The binder, an antibody Fv, covers a mostly helical surface of an HPt domain-containing protein, where leucine, phenylalanine and methionine side chains lie among acidic and basic residues. The structures and binding effects described here come from a predictive model, so they are plausible estimates rather than measurements.

Target: MNQSRIPTYDRDKLVELFGDDPRTLADVEREFLETAREAAREIKGTDDLTAIARAAHRLKGASGMIGALALRQIAEAVERAAKAEDLSTVRRLRELFDPEVHRVAEQAGVAVE

Starting design: VH: EVQLVESGGGLVKPGGSLKLSCTASGFTFSKYQMSWVRQTPEKRLEWVAFISRSGRGTYYPDTVKGRFTISRDNAENTLYLQMSSLKSEDTAIYYCARMHLVLFDYWGLGTTLTVSS VL: DIQMTQSPSSLSASLGGRVTITCKASQDISKSIAWYQHKPGKGPRLLIHYADDLEPGIPSRFSGSGSGRDYSFSISNLEPEDVATYYCLQLYKGKSFGAGTKLELK

Predicted complex (target, then binder):
Amino acid sequence: MNQSRIPTYDRDKLVELFGDDPRTLADVEREFLETAREAAREIKGTDDLTAIARAAHRLKGASGMIGALALRQIAEAVERAAKAEDLSTVRRLRELFDPEVHRVAEQAGVAVE
Amino acid sequence: EVQLVESGGGLVKPGGSLKLSCTASGFTFSKYQMSWVRQTPEKRLEWVAFISRSGRGTYYPDTVKGRFTISRDNAENTLYLQMSSLKSEDTAIYYCARMHLVLFDYWGLGTTLTVSS
Amino acid sequence: DIQMTQSPSSLSASLGGRVTITCKASQDISKSIAWYQHKPGKGPRLLIHYADDLEPGIPSRFSGSGSGRDYSFSISNLEPEDVATYYCLQLYKGKSFGAGTKLELK
């Protein structure tokens, strides 16, 4: 099974938007990771479904901006479950964030080194 | 409250130079990438410059590359646009814009540059 | 360069009504589009990004849709404060704005 079929994020889009300076691209990538980690912590740190929906919406938006479509899909599913007041589904889905955020961080870290 | 206040606009002859300033408050300026975006008399919006958080990375569209220089002073919470070799096509309202990732999430009120003989 | 063809250039509508503004991209932009509201004497205001994601604090009467090359922006239940010029922005390859749509109330 080829896990690389699911895109991590769209680095070529970032180059088109910011140029090809590695330090500038690393700053954008770091900004995304900071946003994603904070949103994931907020989602995992409470059972308040309104707060979870708000944080998931924020992560969904940030993920779309950089083309992190797998992470966006997880965030969208969490937002939908939270708005449907389905806490059990939220609790199951929010465990998917850390592996995907780690995968994005690995791609960004390799690009920075 | 995020605030961005541009200044330094005015009337300049073709070939002239002008430096715009944008003072930021209500957020940690050094944590944000910034851009300049202009609105032409025809009401078209055009991105004209990008600068990274540290000020070391810059990026420009071909229309202004080599004539405009974006810079920042993080200690003074100020963004700059040095414009030279000005053309009538540079006549516009110039907006300072804060960036969140790829988007312009907050804009100033604008400062007007008119390039006319 | 990706060109954004925004239409109409202007429109008038009644309070409480509904309007739709379109942007067509010169190529597939994969929903990498934002919508801005611009009032005279103020800076533009971000309303929607990624085609249909509403920014925090923006009323739900604002909406967006579309995919590929074809995108729409709608306002329902028009209010006097909606008088403005609206712009699309593509962020897929470079940064290109549509020409803008001036909205007036009858």

Numbering runs sequentially along each chain and follows no antibody scheme. Binder residues are labelled heavy or light, and all others belong to the target. At the start, heavy CDR-H2 lies over target Leu17, Phe18 and Thr24, while CDR-H3 reaches Phe18, Glu31 and Met65. Light CDR-L1 and CDR-L3 meet target Lys13, Glu16 and Leu17, and CDR-L2 faces His57, Lys60 and Arg72. The starting design is the initial running best.

The first candidate, heavy R56S + light G94R, improves predicted binding. In CDR-H2, heavy Arg56 sits close to target Arg23, and serine removes this pairing of positive charges. In CDR-L3, light Gly94 only grazes the target, whereas arginine makes a hydrogen bond between its own backbone and that of Glu16. Either change could account for the gain. Both are carried forward in the new running best.

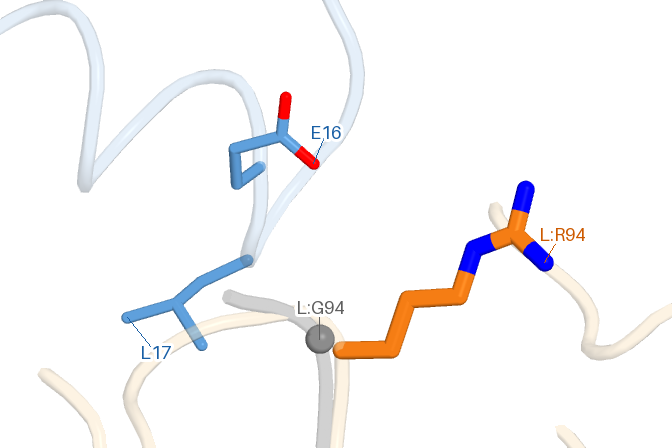
Light G94R beside target Glu16 and Leu17, with the old side chain in gray, the new one in orange and target residues in blue. These views use one predicted model apiece and draw its polar contacts as dashes; the text follows the consensus of the predictions, so the two can differ.

With heavy Q33H + light A51S, predicted binding is essentially unchanged. Heavy Gln33 in CDR-H1 makes only glancing contact, while histidine rests against target Asp27 and Val28 and hydrogen-bonds to Glu31. Heavy Ser52 and Ser54 also gain bonds to target Asp27. Light position 51 has no stable contact in either form. The added contacts bring no evident benefit, and the running best stands.

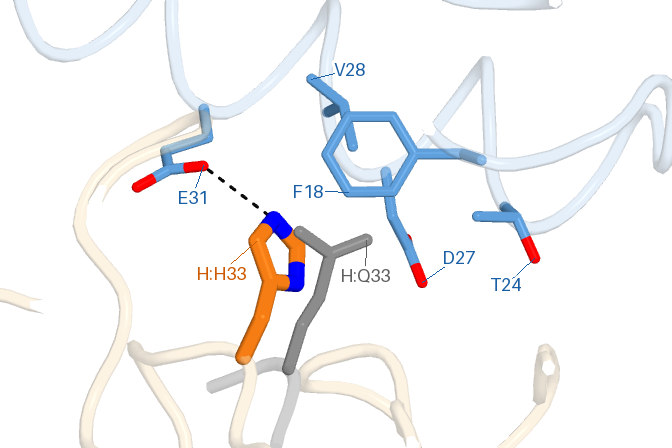
Heavy Q33H with target Asp27, Val28 and Glu31.

Heavy Y59F + heavy L101A reduces predicted binding. Without its hydroxyl, heavy position 59 in CDR-H2 loses a hydrogen bond to the backbone of target Glu16, and its contact with Leu17 also goes. In CDR-H3, heavy Leu101 fits against target Glu31, Phe32, Ala62 and Met65, but alanine reaches only Ala62 and loses the backbone bond to Glu31. Both sets of losses may contribute, and neither substitution is kept.

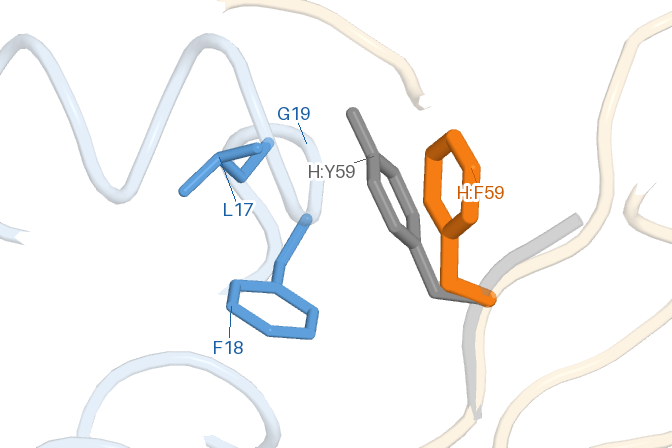
Heavy Y59F near target Leu17, Phe18 and Gly19, with the old binder laid onto the new pose.

Heavy Q33H + heavy S56R leaves predicted binding about level with the running best. Heavy His33 again engages target Asp27, Val28 and Glu31. The restored heavy Arg56 lies against target Arg23 and forms a salt bridge with Asp27, but also approaches the positive Arg30, while heavy Tyr59 loses contact with target Leu17 and Gly19. These gains and losses may cancel, and the pair is set aside.

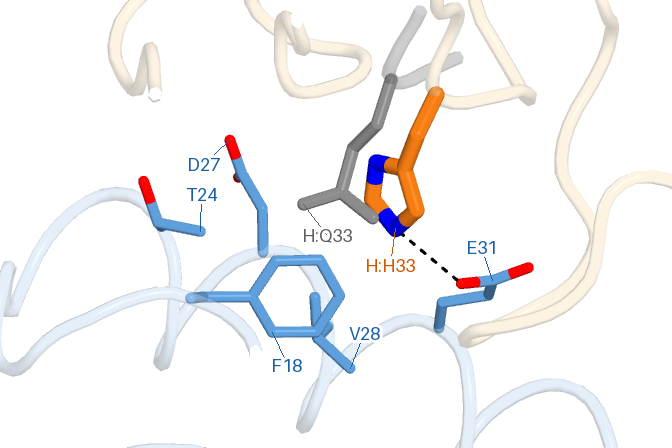
Heavy Q33H among target Phe18, Thr24, Asp27, Val28 and Glu31.

For heavy L101N + light K93R, predicted binding shows no clear change. Heavy Asn101 gives up leucine's contacts with target Phe32 and Met65, but keeps the backbone bond to Glu31 and adds a hydrogen bond to Thr35. A polar interaction may thus compensate for lost hydrophobic packing, which alanine cannot offer. Light Arg93 leans on target Glu16 just as lysine does. The running best is retained.

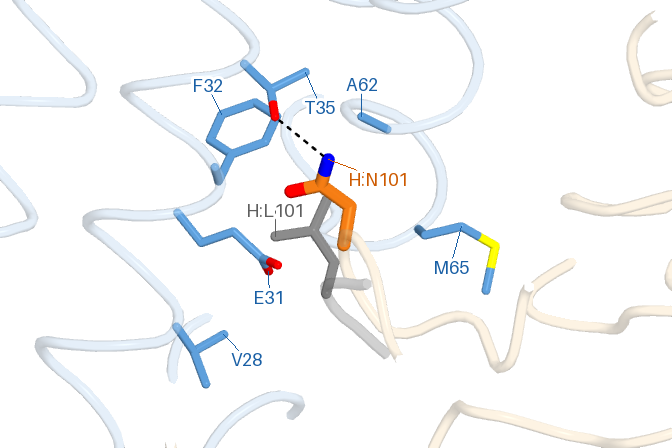
Heavy L101N with target Glu31, Phe32, Thr35, Ala62 and Met65.

Heavy S54D + heavy G57A, both in CDR-H2, lowers predicted binding. Heavy Ser54 brushes target Arg23, and aspartate finds no stable partner despite its opposite charge. The methyl group of heavy Ala57 meets target Thr24, but heavy Ser52 loses that residue and heavy Tyr59 loses target Leu17 and Gly19. Replacing glycine may shift the loop, although the aspartate could share responsibility. Both are discarded.

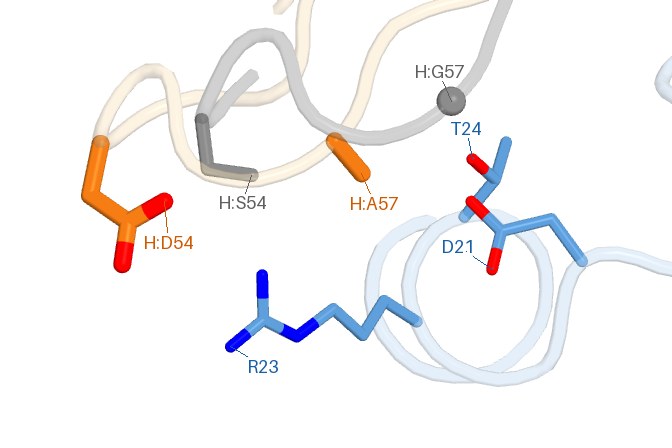
Heavy S54D + heavy G57A near target Asp21, Arg23 and Thr24.

With heavy L101R + light Y50W, predicted binding is greatly reduced. Beforehand, heavy Leu101 sits against target Phe32, Ala62 and Met65, and light Tyr50 of CDR-L2 against target Gly64 and Arg72. The candidate cannot be placed reliably on the target, so its new contacts are unknown. Crowding by the larger side chains is only a conjecture, and the running best stays.

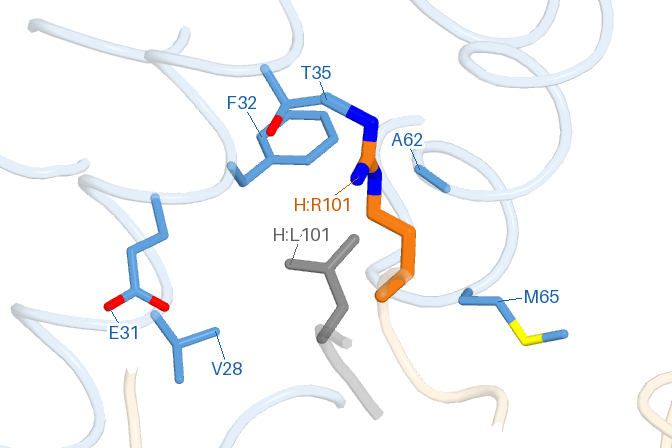
Heavy L101R with target Val28, Glu31, Phe32, Thr35, Ala62 and Met65.

Light D53Q + light R94Y gives weaker predicted binding. Light Asp53 in CDR-L2 forms salt bridges with target Lys60 and Arg72. Neutral glutamine trades these for packing against Lys60 and a hydrogen bond to Arg72. Light Tyr94 preserves the backbone bond to target Glu16, which therefore does not require arginine. The lost salt bridges are one possible cause, but the tyrosine's effect cannot be separated, and neither substitution advances.

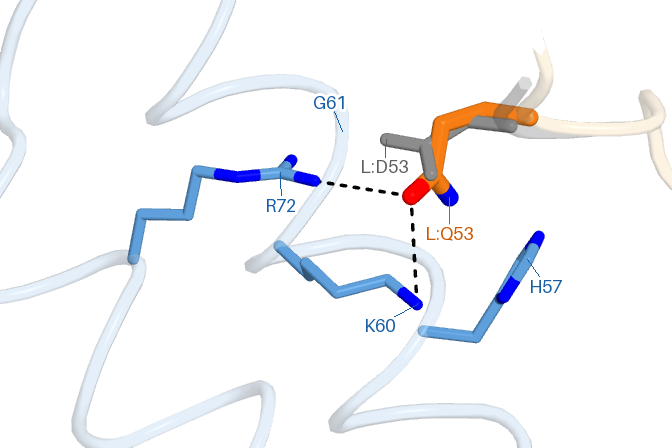
Light D53Q facing target His57, Lys60, Gly61 and Arg72.

Heavy G57N + heavy M99V also reduces predicted binding. Heavy Asn57 gains contact with target Asp21, but the shorter, branched heavy Val99 in CDR-H3 no longer reaches target Phe18 as methionine does. Heavy Tyr59 loses target Leu17, and light Arg94 loses its bond to target Glu16. A looser hold on this stretch plausibly explains the result, and the candidate is dropped.

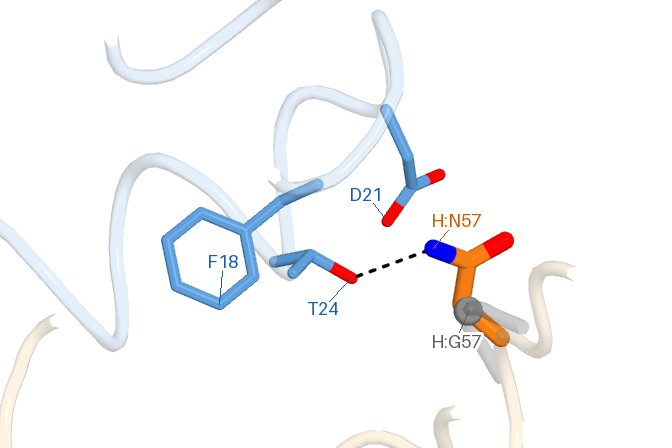
Heavy G57N near target Phe18, Asp21 and Thr24.

Heavy G57L + light Y50R produces a large fall in predicted binding. The modelled complex is too uncertain to show what replaces the old contacts. Leucine adds bulk where heavy Gly57 skims target Asp21 and Thr24, and arginine brings a positive charge where light Tyr50 meets target Arg72, so crowding and repulsion are both conceivable. Neither substitution is adopted.

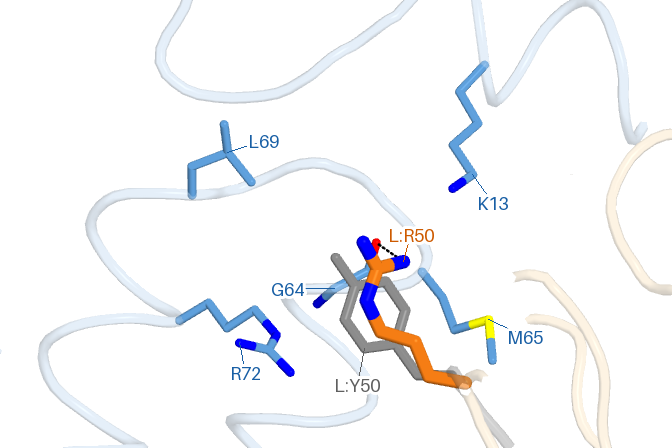
Light Y50R with target Gly64, Met65, Leu69 and Arg72.

Under light L54Y + light L91G, predicted binding drops sharply. Light Leu54 in CDR-L2 hydrogen-bonds through its backbone to target His57, and tyrosine loses this bond. Light position 91 in CDR-L3 has little target contact before or after, yet heavy Tyr59 comes away from target Leu17 and Phe18. Light Leu91 may support the neighbouring loops, though this pair does not isolate that role. The running best holds.

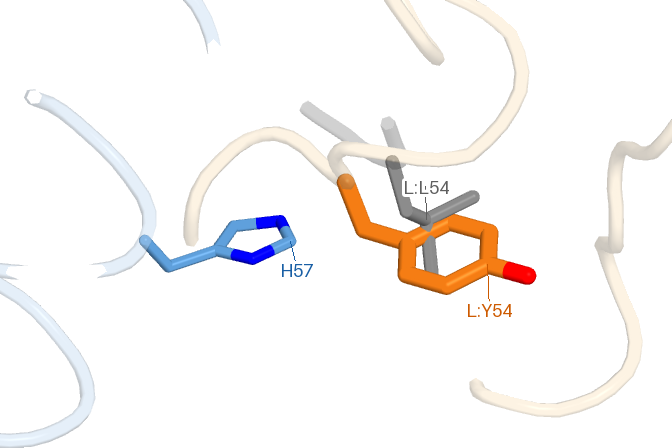
Light L54Y beside target His57.

Heavy L101N + light D53N improves predicted binding. Heavy Asn101 again exchanges hydrophobic contacts for a hydrogen bond to target Thr35, and now also packs against it. Heavy Gln33 gains bonds to target Asp27 and Glu31. Light Asn53, however, loses the salt bridges to target Lys60 and Arg72 and keeps only faint contact, so those bridges are dispensable in this setting. Because heavy L101N gives no gain alongside light K93R, the benefit may come from light D53N or from the combination, perhaps by letting the heavy chain settle against the acidic helix. Both substitutions enter the running best.

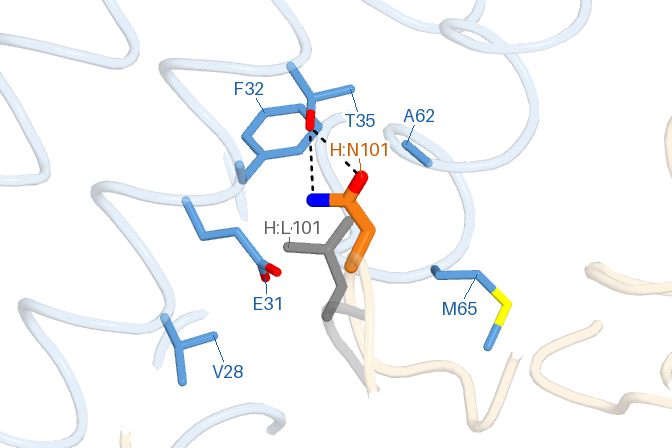
Heavy L101N among target Val28, Glu31, Phe32, Thr35, Ala62 and Met65.

Against this new running best, heavy M99Q + light K95M leaves predicted binding much the same. Heavy Gln99 largely gives up methionine's contact with target Phe18. In CDR-L3, light Met95 replaces lysine's hydrogen bond to the backbone of target Leu17 with packing against Leu17 and Phe18. Hydrophobic cover lost from one chain may be supplied by the other, and the pair is not carried forward.

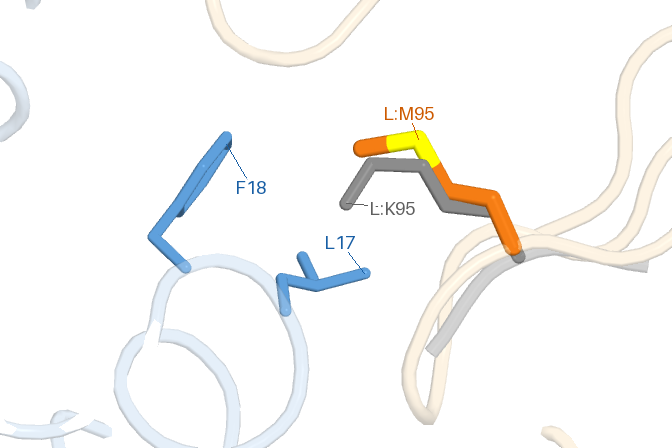
Light K95M beside target Leu17 and Phe18.

Heavy H100Q + heavy F104M, both in CDR-H3, makes no appreciable difference to predicted binding. Glutamine loses the hydrogen bond from heavy His100 to target Glu31, and heavy position 104 has no lasting target contact either way. The bond appears expendable, possibly because heavy Gln33 and Asn101 still engage the same glutamate. The running best remains in place.

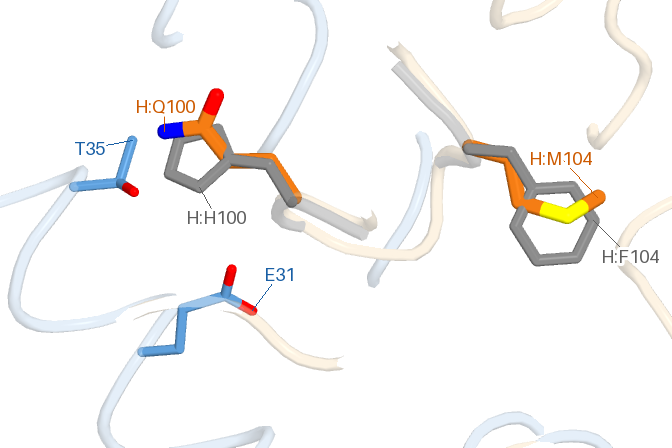
Heavy H100Q + heavy F104M with target Glu31 and Thr35.

With heavy T58N + light L91I, predicted binding is strongly reduced. Locally little changes: heavy position 58 in CDR-H2 still grazes target Thr24, and light Ile91 touches target Met65 as leucine does in the running best. Further away, heavy Gln33, Ser52 and Arg53 each lose an interaction with target Asp27. This suggests an indirect shift, but the contacts at the substituted sites do not explain so large a loss. The candidate is rejected.

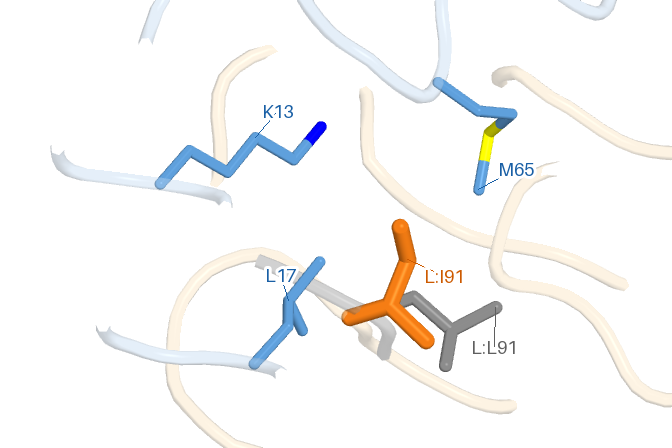
Light L91I near target Lys13, Leu17 and Met65.

Heavy L103D + light L91V likewise cuts predicted binding by a wide margin. Heavy Leu103 in CDR-H3 and light Leu91 both rest on target Met65, and neither replacement keeps that contact. Aspartate is a poor partner for a nonpolar methionine, and valine has less reach than leucine. Uncovering Met65 probably contributes, along with bonds lost between heavy Gln33 and Arg53 and target Asp27. Both leucines are kept.

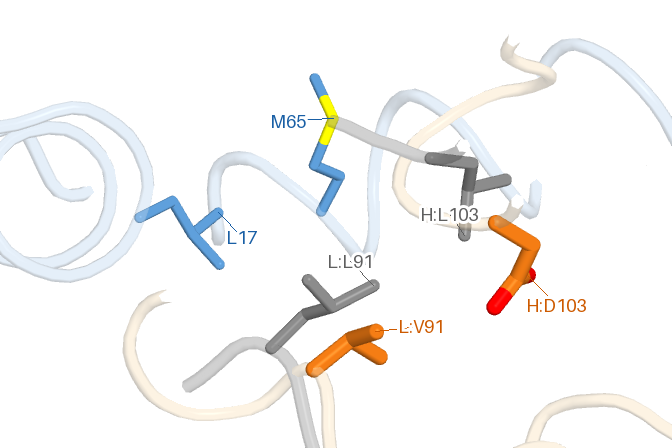
Heavy L103D + light L91V with target Leu17 and Met65.

Heavy Q33N + heavy H100R reduces predicted binding. Heavy Gln33 bridges target Asp27 and Glu31, whereas the shorter asparagine bonds only to Glu31. Heavy Arg100 loses histidine's bond to target Glu31 and forms no salt bridge in its place. Heavy Arg53 also loses its bonds to target Asp27, and new ones from heavy Ser52 and Ser54 apparently do not compensate. The running best is unaltered.

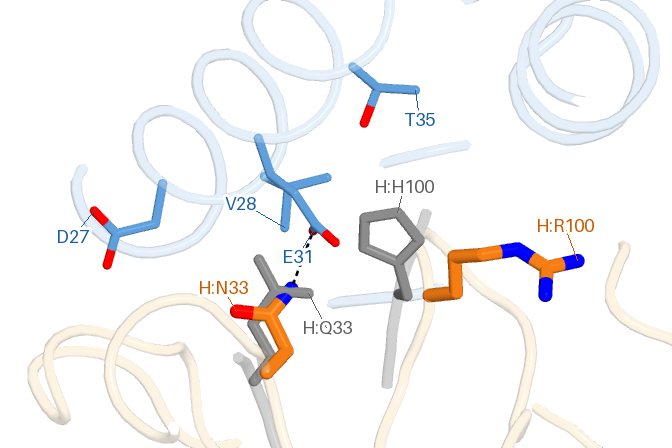
Heavy Q33N + heavy H100R near target Asp27, Val28, Glu31 and Thr35.

The overall best design carries heavy R56S + heavy L101N + light D53N + light G94R. Its predicted binding is greatly improved over the start, and its interface is modelled with confidence.

Final design: VH: EVQLVESGGGLVKPGGSLKLSCTASGFTFSKYQMSWVRQTPEKRLEWVAFISRSGSGTYYPDTVKGRFTISRDNAENTLYLQMSSLKSEDTAIYYCARMHNVLFDYWGLGTTLTVSS VL: DIQMTQSPSSLSASLGGRVTITCKASQDISKSIAWYQHKPGKGPRLLIHYADNLEPGIPSRFSGSGSGRDYSFSISNLEPEDVATYYCLQLYKRKSFGAGTKLELK

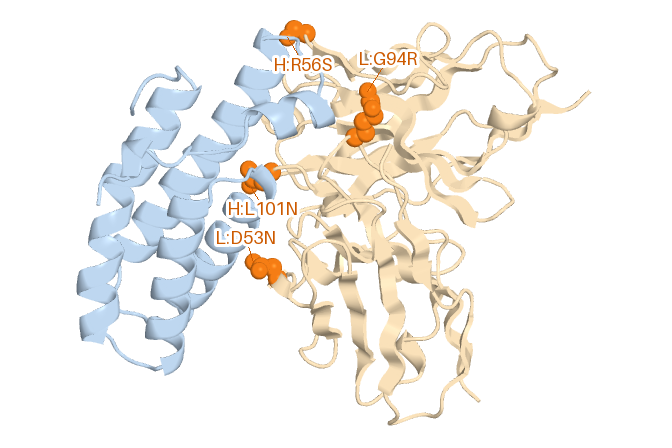
The whole final complex, with the target in pale blue, the binder in pale orange and side chains that differ from the start as orange spheres.

The predictions favor a binder that covers the target's hydrophobic residues and offers hydrogen bonds to its acidic helix, although paired substitutions leave each position's role an inference. Target Leu17 and Phe18 suit aromatic and nonpolar partners, supplied by heavy Phe50, Tyr59, Met99 and Val102. Target Met65 is surrounded by heavy Val102 and Leu103 and by light His49, Tyr50 and Leu91. Along target Asp27, Glu31, Glu34 and Thr35, the favored side chains are polar and of suitable length: glutamine at heavy 33, arginine at heavy 53 and asparagine at heavy 101, where leucine also serves. Backbone hydrogen bonds from light 54 and 94 to target His57 and Glu16 secure the edges, and the best design has small neutral residues at heavy 56 and light 53.

The predictions disfavor every candidate that replaces heavy Gly57, light Tyr50 or light Leu91, the last even with isoleucine or valine. They also caution against alanine or arginine at heavy 101, a charge at heavy 103, and changes that loosen the hold on target Leu17, Phe18 or Asp27 without compensation. An extra contact or a nearby opposite charge does not by itself improve predicted binding, and the better guide is whether the hydrophobic patches and the acidic helix stay engaged together.